Swaps in an antibody Fv designed against ydgJ

The target was the HTH-type transcriptional regulator ydgJ from Bacillales.

Target sequence: MLLLNKQISSKFERCAGISASRLQLLCKLYQVDEISQTLLQKEVGIDGAAVTRHLKQLEATAMVTRRTKPEDNRVTLVSLTDYGRERIITYRQERSQFVDRLLQSFDETQRHQLADMLQVMNGHMSEMD

Starting Fv, with heavy (HC) and light (LC) chains each numbered sequentially: VH: QVQLVQSGSELKKPGASVRISCKASGYIFTHNPINWVRQAPGQGLEWMGWIHPKLREPTYAQAFTGRFVFSLDTSVNTAYLQINSLEAGDTAVYYCARQNPFNPTASDYWGQGTLVTVSS VL: QSALTQPPSASGSPGQSVTISCTGTSSDVGDNPEVSWYQQHPGSAPKLIIYEDKHPFSGVPDRFSGSKSGNTASLTVSGLQAEDEADYYCSSVDKKYLIVFGGGTKLTVL

In silico complex, binder last:
Amino acid sequence: MLLLNKQISSKFERCAGISASRLQLLCKLYQVDEISQTLLQKEVGIDGAAVTRHLKQLEATAMVTRRTKPEDNRVTLVSLTDYGRERIITYRQERSQFVDRLLQSFDETQRHQLADMLQVMNGHMSEMD
Amino acid sequence: QVQLVQSGSELKKPGASVRISCKASGYIFTHNPINWVRQAPGQGLEWMGWIHPKLREPTYAQAFTGRFVFSLDTSVNTAYLQINSLEAGDTAVYYCARQNPFNPTASDYWGQGTLVTVSS
Amino acid sequence: QSALTQPPSASGSPGQSVTISCTGTSSDVGDNPEVSWYQQHPGSAPKLIIYEDKHPFSGVPDRFSGSKSGNTASLTVSGLQAEDEADYYCSSVDKKYLIVFGGGTKLTVL
């Protein structure tokens, strides 16, 4: 299960030309309107200097914006631009199409059976903790 | 299939102008910036700048501020490079390349290149 | 001018490994997570082979690998084949987040 999921993620990331760490940043930014850079660093668990460099590069390509909080100039706030949000939506659509091709030999019944089996396995894994 | 198709080679005299086209297909044109890259004969790659369909102003590398002009026509999915007041030193192959907005140093698809020759 | 220094040439015999260096500063290589590598055969456009220091792009054989230590990024081509004979360029961003290329390395397969 973990090996298959890792293989799927790695293969799609190669096609899209984006690393897992940068993707984690963007996925977190997609879930919120705006977040402090410090909280973002804590939530993704990536080195703070690396997060700063990722964000500056994404800002240069108009994917994100950063601003100083008016009340406290030590706080940097980060958000996706409308363009950045559109690109994440398109990325998710392309990933869905990739998954559809992986499943193309399975009918609807087989896909539901696979989903049920995986859900049972995930439940067992959670109880093992 | 993502494809960038550039206009054909050009032979020009010093002082003339040239306009290179780069027609994109196989993706939503406004989703990616376009880089322009120069390669003089026998030399390495030289980044000239980029133009983003969602931004108003192109970005130029310092050496390319002035005679070099990037533009877009989104109605025909085409990027343009215009070189004014051509000099012999402008003889080169000029490439357009699609930039990955997630990763600015990753240009994933390239045009075939356009040779511009400037001779008196 | 190139801010990224590459050796002008490298060579190896079929089946061997060759490493091409790309040396810059802390701001464009050392602290920057974004070194990319390109392969260019004569008469052809460059092709992206490595992104984000070490990740092979789609369709790139696993014998191409990237690494970074200090202010030097490295491209390693293992199991050399005749078709690996090409020019190789590193690319990064500078302090102003403008793209730069290394000077290029001509790889000869002996």

Nothing was measured experimentally; all structures and binding effects were computational predictions.

The first variant combined LC p.Asp28Glu and LC p.Pro56Arg. Relative to the starting design, it seemed to leave predicted complex formation about the same, and it was not kept. Position 28 in CDR-L1 made no lasting target contact with either side chain. In CDR-L2, LC Pro56 had rested against target Arg14. The new arginine preserved a backbone hydrogen bond to that residue but put a like charge beside it, and LC Phe57 lost its own backbone bond there, at no evident net cost.

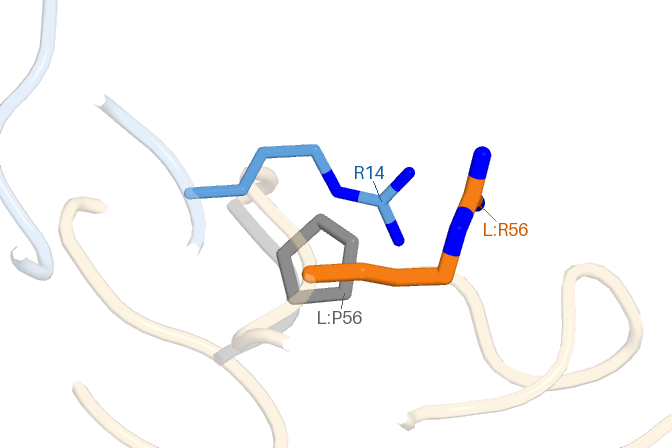
LC p.Pro56Arg beside target Arg14, with the old side chain in gray, the new one in orange and the target in blue. Here and below, any dashes link polar atoms that lie close in one sampled model; a bond that most other predictions lack is treated as absent in the text.

After HC p.Pro101Leu and LC p.Tyr97Ile, the modelled interface was plausibly far less stable, and both swaps were dropped. HC Pro101 in CDR-H3 had contacted target Met63 and Tyr83 and bonded through its backbone to target Thr61. LC Tyr97 in CDR-L3 had lain against target Lys56 and Gln57. The variant could not be placed reliably on the target, so its contacts were unknown and neither swap could be blamed individually.

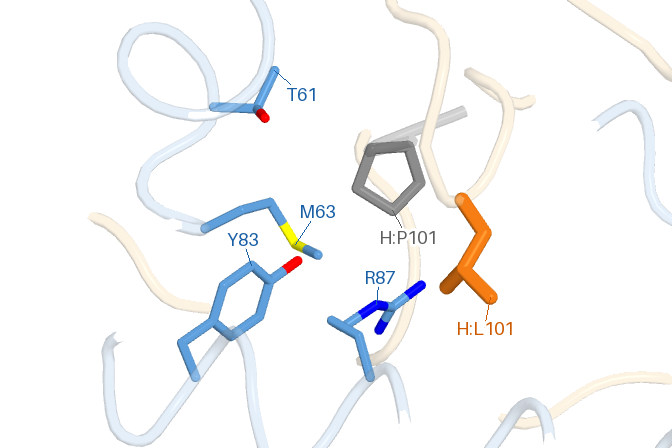
HC p.Pro101Leu with target Thr61, Met63, Tyr83 and Arg87.

Predicted affinity after HC p.Thr30Ile and HC p.Leu55Val was essentially unchanged, and the starting design remained the running best. Position 30 in CDR-H1 only grazed target Tyr83 in either form. In CDR-H2, the shorter valine gave up most of the leucine's contact with target Ala62, suggesting that this small nonpolar contact contributed little.

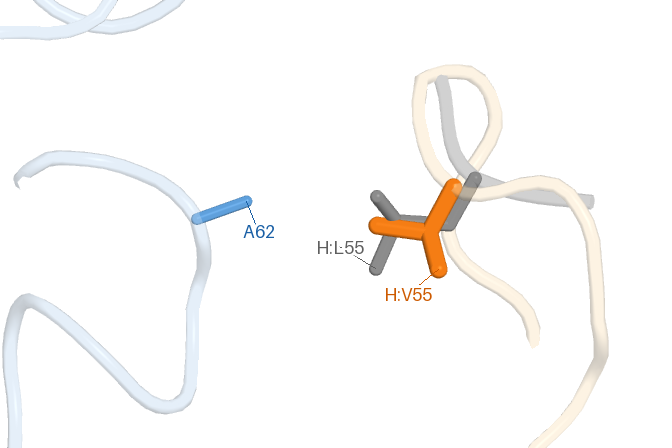
HC p.Leu55Val beside target Ala62.

The framework swap LC p.Tyr51Gln made for a roughly unchanged binder in the prediction and was not retained. The tyrosine had hydrogen-bonded to the backbone of target Glu13 and covered target Gly17 and Ile18, whereas glutamine reached only Gly17. Neighboring LC Glu52 picked up contacts with target Gly17 and Ile18, including a hydrogen bond to the latter's backbone, which may have offset the loss.

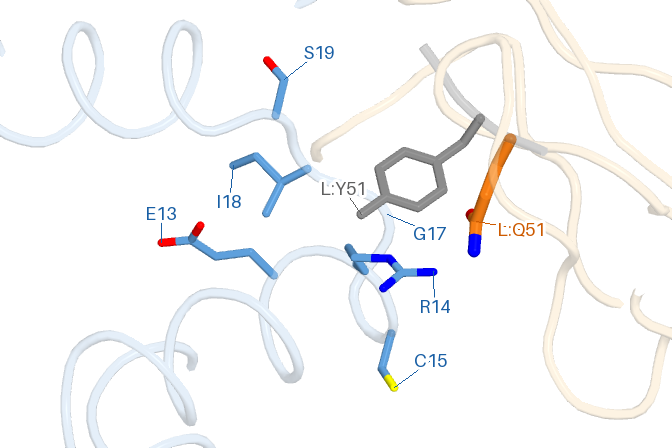
LC p.Tyr51Gln with target Glu13, Arg14, Cys15, Gly17, Ile18 and Ser19.

After LC p.Glu34Asp and LC p.Ser58Met, the computed affinity was higher, and this variant became the running best. In CDR-L1, the shorter aspartate preserved the salt bridge to target Arg22 and the contact with target Gln57. In CDR-L2, methionine stayed against target Cys15 but lost serine's backbone bond to target Arg14. HC Phe102 also exchanged contacts with target Arg87 and Ile88 for target Tyr91. A more nonpolar partner for the cysteine or a better-placed carboxylate could have helped, but the swaps were not tested separately.

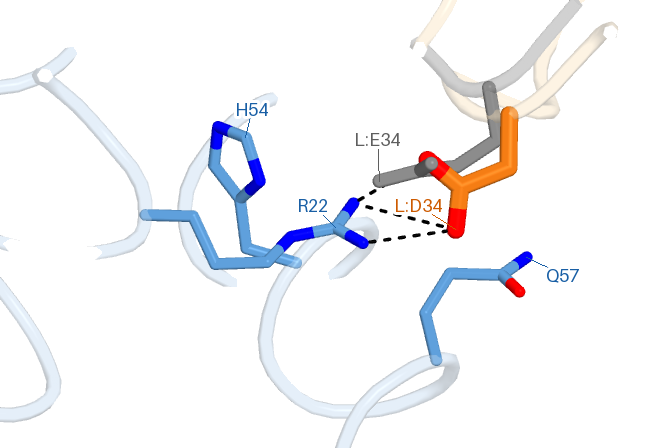
LC p.Glu34Asp with target Arg22, His54 and Gln57.

For HC p.Asn100Arg, binding was expected to fall sharply, and the swap was discarded. This CDR-H3 asparagine had hydrogen-bonded to the target backbone at Ala16 and Gly17. No dependable bound structure emerged with arginine. A compact amide suits a close approach to backbone, and the long, charged replacement probably could not fit the same space.

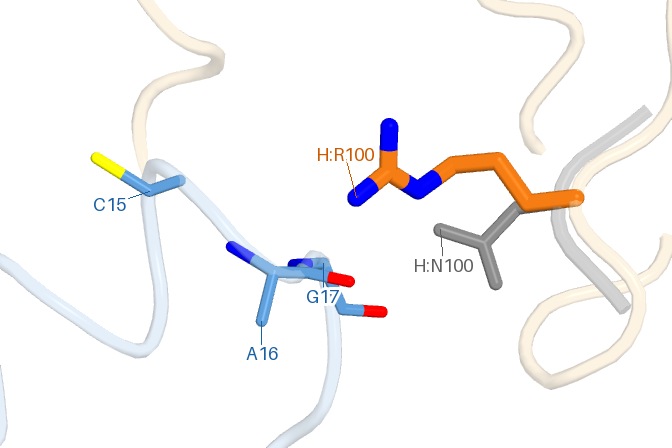
HC p.Asn100Arg with target Cys15, Ala16 and Gly17.

Relative to the running best, LC p.Pro33Ile with LC p.His55Tyr seemed to favor complex formation in the model, and both were carried forward. In CDR-L1, proline had pressed against target Arg53, while isoleucine only brushed target Arg53 and Gln57. In CDR-L2, tyrosine lay against target Ser19 as histidine had. Elsewhere, LC Tyr97 traded contact with target Lys56 for a hydrogen bond to target Glu59, and HC Pro101 met target Arg87. The swapped residues' own contacts did not explain the gain, which may have reflected a shift in how the Fv sat.

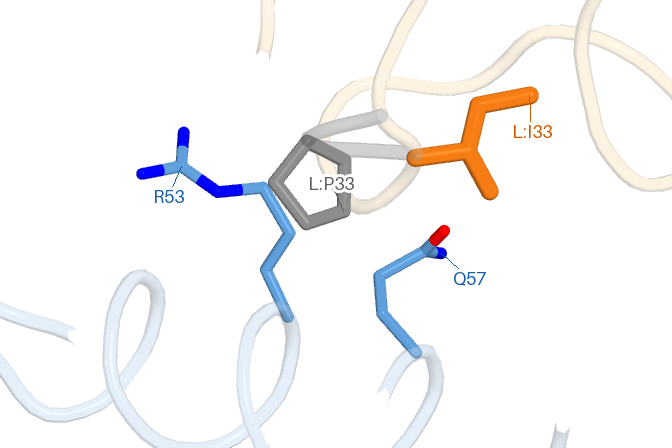
LC p.Pro33Ile with target Arg53 and Gln57, the old binder superimposed on the new pose.

The modelled interface after LC p.Tyr51Gln and LC p.Phe57Leu was plausibly less stable, so the running best stood. LC Tyr51 had bonded to the backbone of target Glu13 and Ile18 and contacted target Arg14, Gly17 and Ile18. LC Phe57 in CDR-L2 had also covered Gly17. Glutamine now scarcely reached that glycine, and leucine only skimmed target Arg14. Glycine leaves backbone exposed for flat rings to lie on. Since the glutamine alone had been tolerated, albeit in an earlier background, removing both rings may have been the problem.

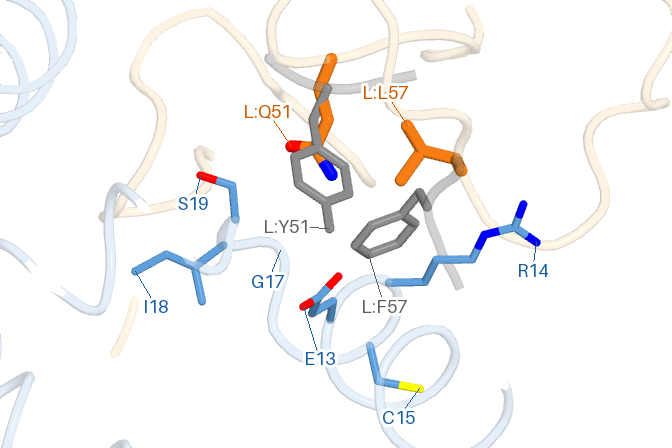
LC p.Tyr51Gln and LC p.Phe57Leu with target Glu13, Arg14, Cys15, Gly17, Ile18 and Ser19.

Predicted affinity after HC p.Pro101Gln was reduced, and proline was kept. Glutamine reproduced the backbone bond to target Thr61 and the contact with target Arg87. However, HC His31 lost hydrogen bonds to target Glu86 and Arg87, and HC Lys54 came away from target Tyr83. Proline's rigid ring may have held CDR-H3 in a shape that let the neighboring loops engage.

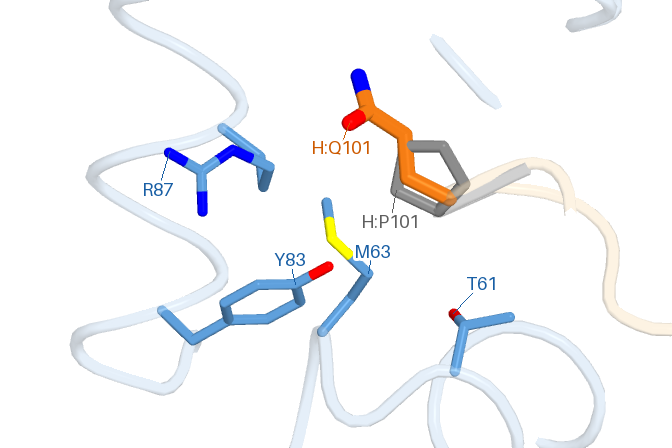
HC p.Pro101Gln with target Thr61, Met63, Tyr83 and Arg87.

HC p.Ser107Phe made for a better predicted binder and joined the running best. Neither side chain at this CDR-H3 position touched the target consistently, but LC Asp34 gained contact with target Arg53 and LC Tyr97 regained target Lys56. The benefit was presumably indirect, perhaps because the larger ring steadied the loop or its fit against the light chain.

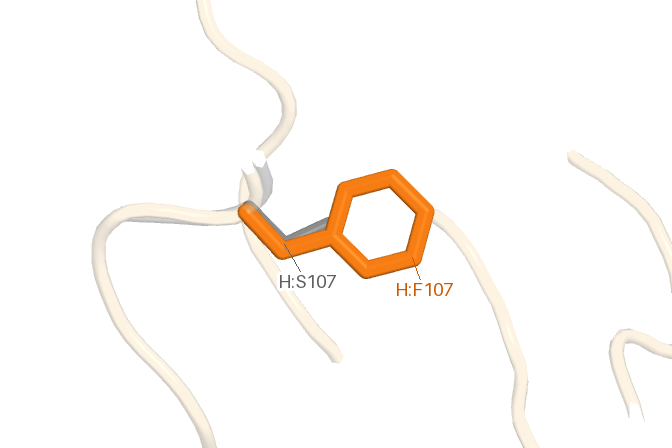
HC p.Ser107Phe, with no target residue near enough to be drawn.

After LC p.Val29Trp and LC p.Glu52Tyr, the computed affinity was much lower, and neither swap was kept. Tryptophan in CDR-L1 lost valine's marginal contact with target Lys56. LC Glu52 in CDR-L2 had formed a salt bridge with target Arg22 and hydrogen bonds to the side chain and backbone of target Ser19, whereas tyrosine merely leaned on the serine. HC Asn103 also lost its bond to target Arg22. Removing the carboxylate from this polar network was a likely cause, although the bulky tryptophan may have contributed.

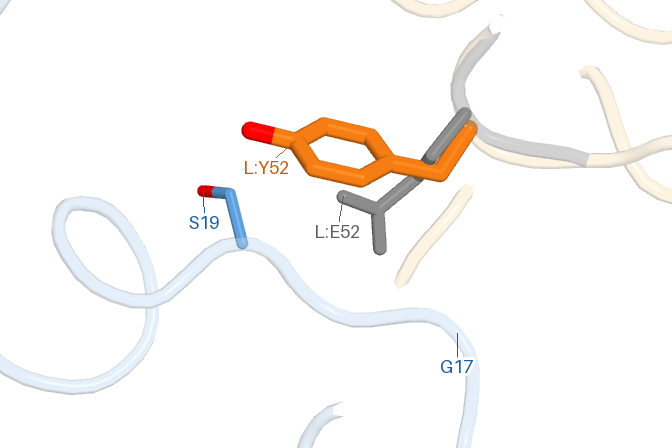
LC p.Glu52Tyr with target Gly17 and Ser19, the old binder superimposed on the new pose.

For LC p.Phe57Val, binding was expected to hold about level, and the running best was unchanged. Valine gave up the ring's contact with target Gly17, and HC Asn103 and LC Tyr51 lost some hydrogen bonding, while LC Met58 gained contact with target Arg14. The phenylalanine thus appeared dispensable while LC Tyr51 remained.

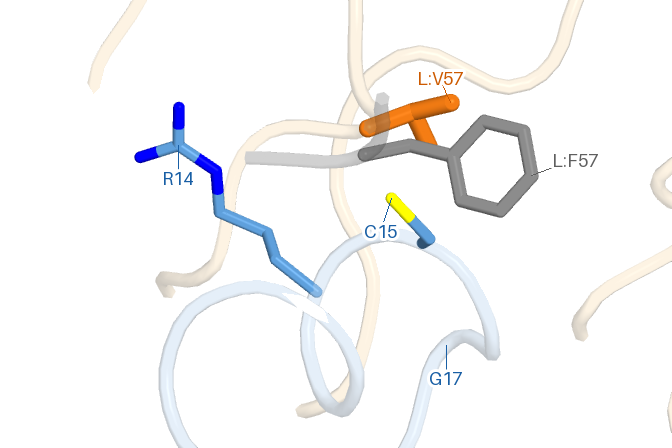
LC p.Phe57Val with target Arg14, Cys15 and Gly17.

Relative to the running best, HC p.Phe102Trp with LC p.Ile33Trp seemed to leave predicted complex formation largely unaffected, and the pair was not adopted. In CDR-H3, tryptophan retained contact with target Ile18, Met63 and Tyr91 and the backbone bond to target Arg22. It lost target Leu26 but bonded to the backbone of target Ala16. LC Trp33 spread over target Lys56, Gln57 and Ala60, whereas isoleucine had only grazed target Arg53. Losses elsewhere, including the bonds from LC Tyr51 to the target backbone, may have cancelled these additions.

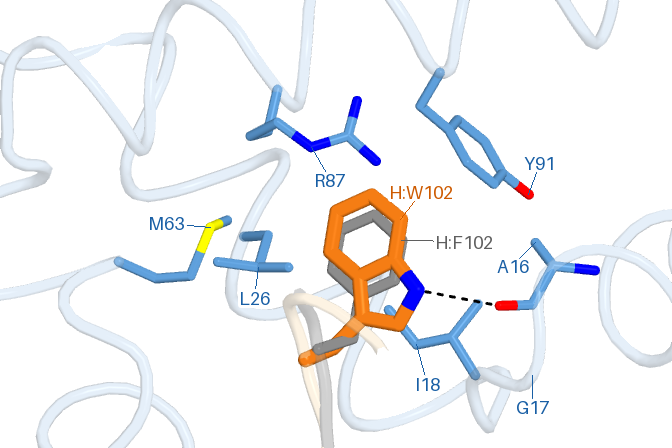
HC p.Phe102Trp with target Ala16, Gly17, Ile18, Leu26, Met63, Arg87 and Tyr91.

After HC p.Pro101Arg, the modelled interface was plausibly less stable, and proline again stayed. Arginine kept the backbone bond to target Thr61 and the contact with target Arg87. It also bonded to the latter's backbone, reached target Tyr91 and formed a salt bridge with target Glu94. Yet, as with glutamine, HC His31 lost its backbone bond to target Arg87. The loop shape imposed by proline appeared to matter more than the added contacts.

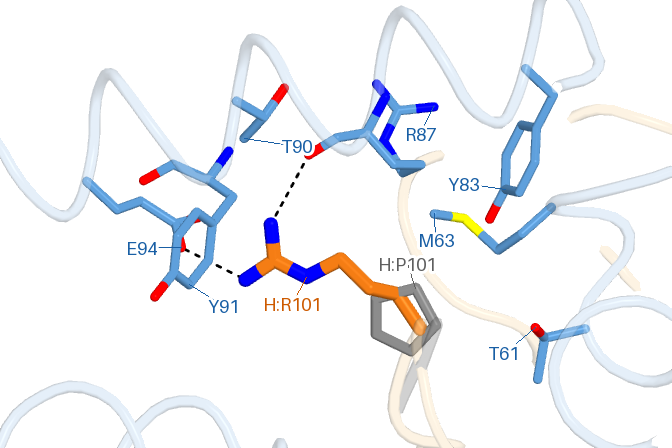
HC p.Pro101Arg with target Thr61, Met63, Tyr83, Arg87, Thr90, Tyr91 and Glu94.

The best design overall carried HC p.Ser107Phe together with LC p.Pro33Ile, p.Glu34Asp, p.His55Tyr and p.Ser58Met. It was predicted to bind far better than the starting design, with a confidently modelled interface.

Final sequence: VH: QVQLVQSGSELKKPGASVRISCKASGYIFTHNPINWVRQAPGQGLEWMGWIHPKLREPTYAQAFTGRFVFSLDTSVNTAYLQINSLEAGDTAVYYCARQNPFNPTAFDYWGQGTLVTVSS VL: QSALTQPPSASGSPGQSVTISCTGTSSDVGDNIDVSWYQQHPGSAPKLIIYEDKYPFMGVPDRFSGSKSGNTASLTVSGLQAEDEADYYCSSVDKKYLIVFGGGTKLTVL

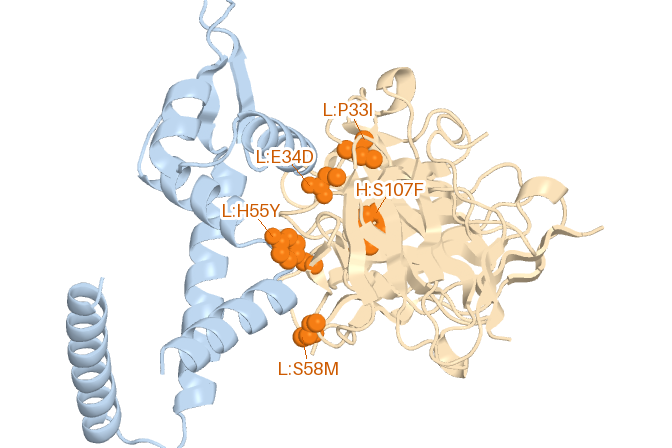
The whole final complex, with the target in pale blue, the binder in pale orange and the side chains that differ from the start as orange spheres.

The predictions favored an interface centered on CDR-H3: a compact amide at HC 100 against the backbone of target Ala16 and Gly17, proline at HC 101, and an aromatic ring at HC 102 among target Ile18, Leu26, Met63 and Tyr91. Alongside, HC His31, His52 and Lys54 engaged the target helix from Tyr83 to Thr90, though they were never varied. On the light chain, the favored arrangement placed acids at positions 34 and 52 against target Arg22 and kept a ring over target Gly17 from position 51 or 57. Phenylalanine at HC 107 helped without steady target contact, while LC Asp34 with Met58, and LC Ile33 with Tyr55, were supported only as pairs. The predictions disfavored arginine at HC 100, replacing HC Pro101 even for extra contacts, removing the rings at LC 51 and 57 together, and exchanging the LC 52 acid for tyrosine alongside tryptophan at LC 29.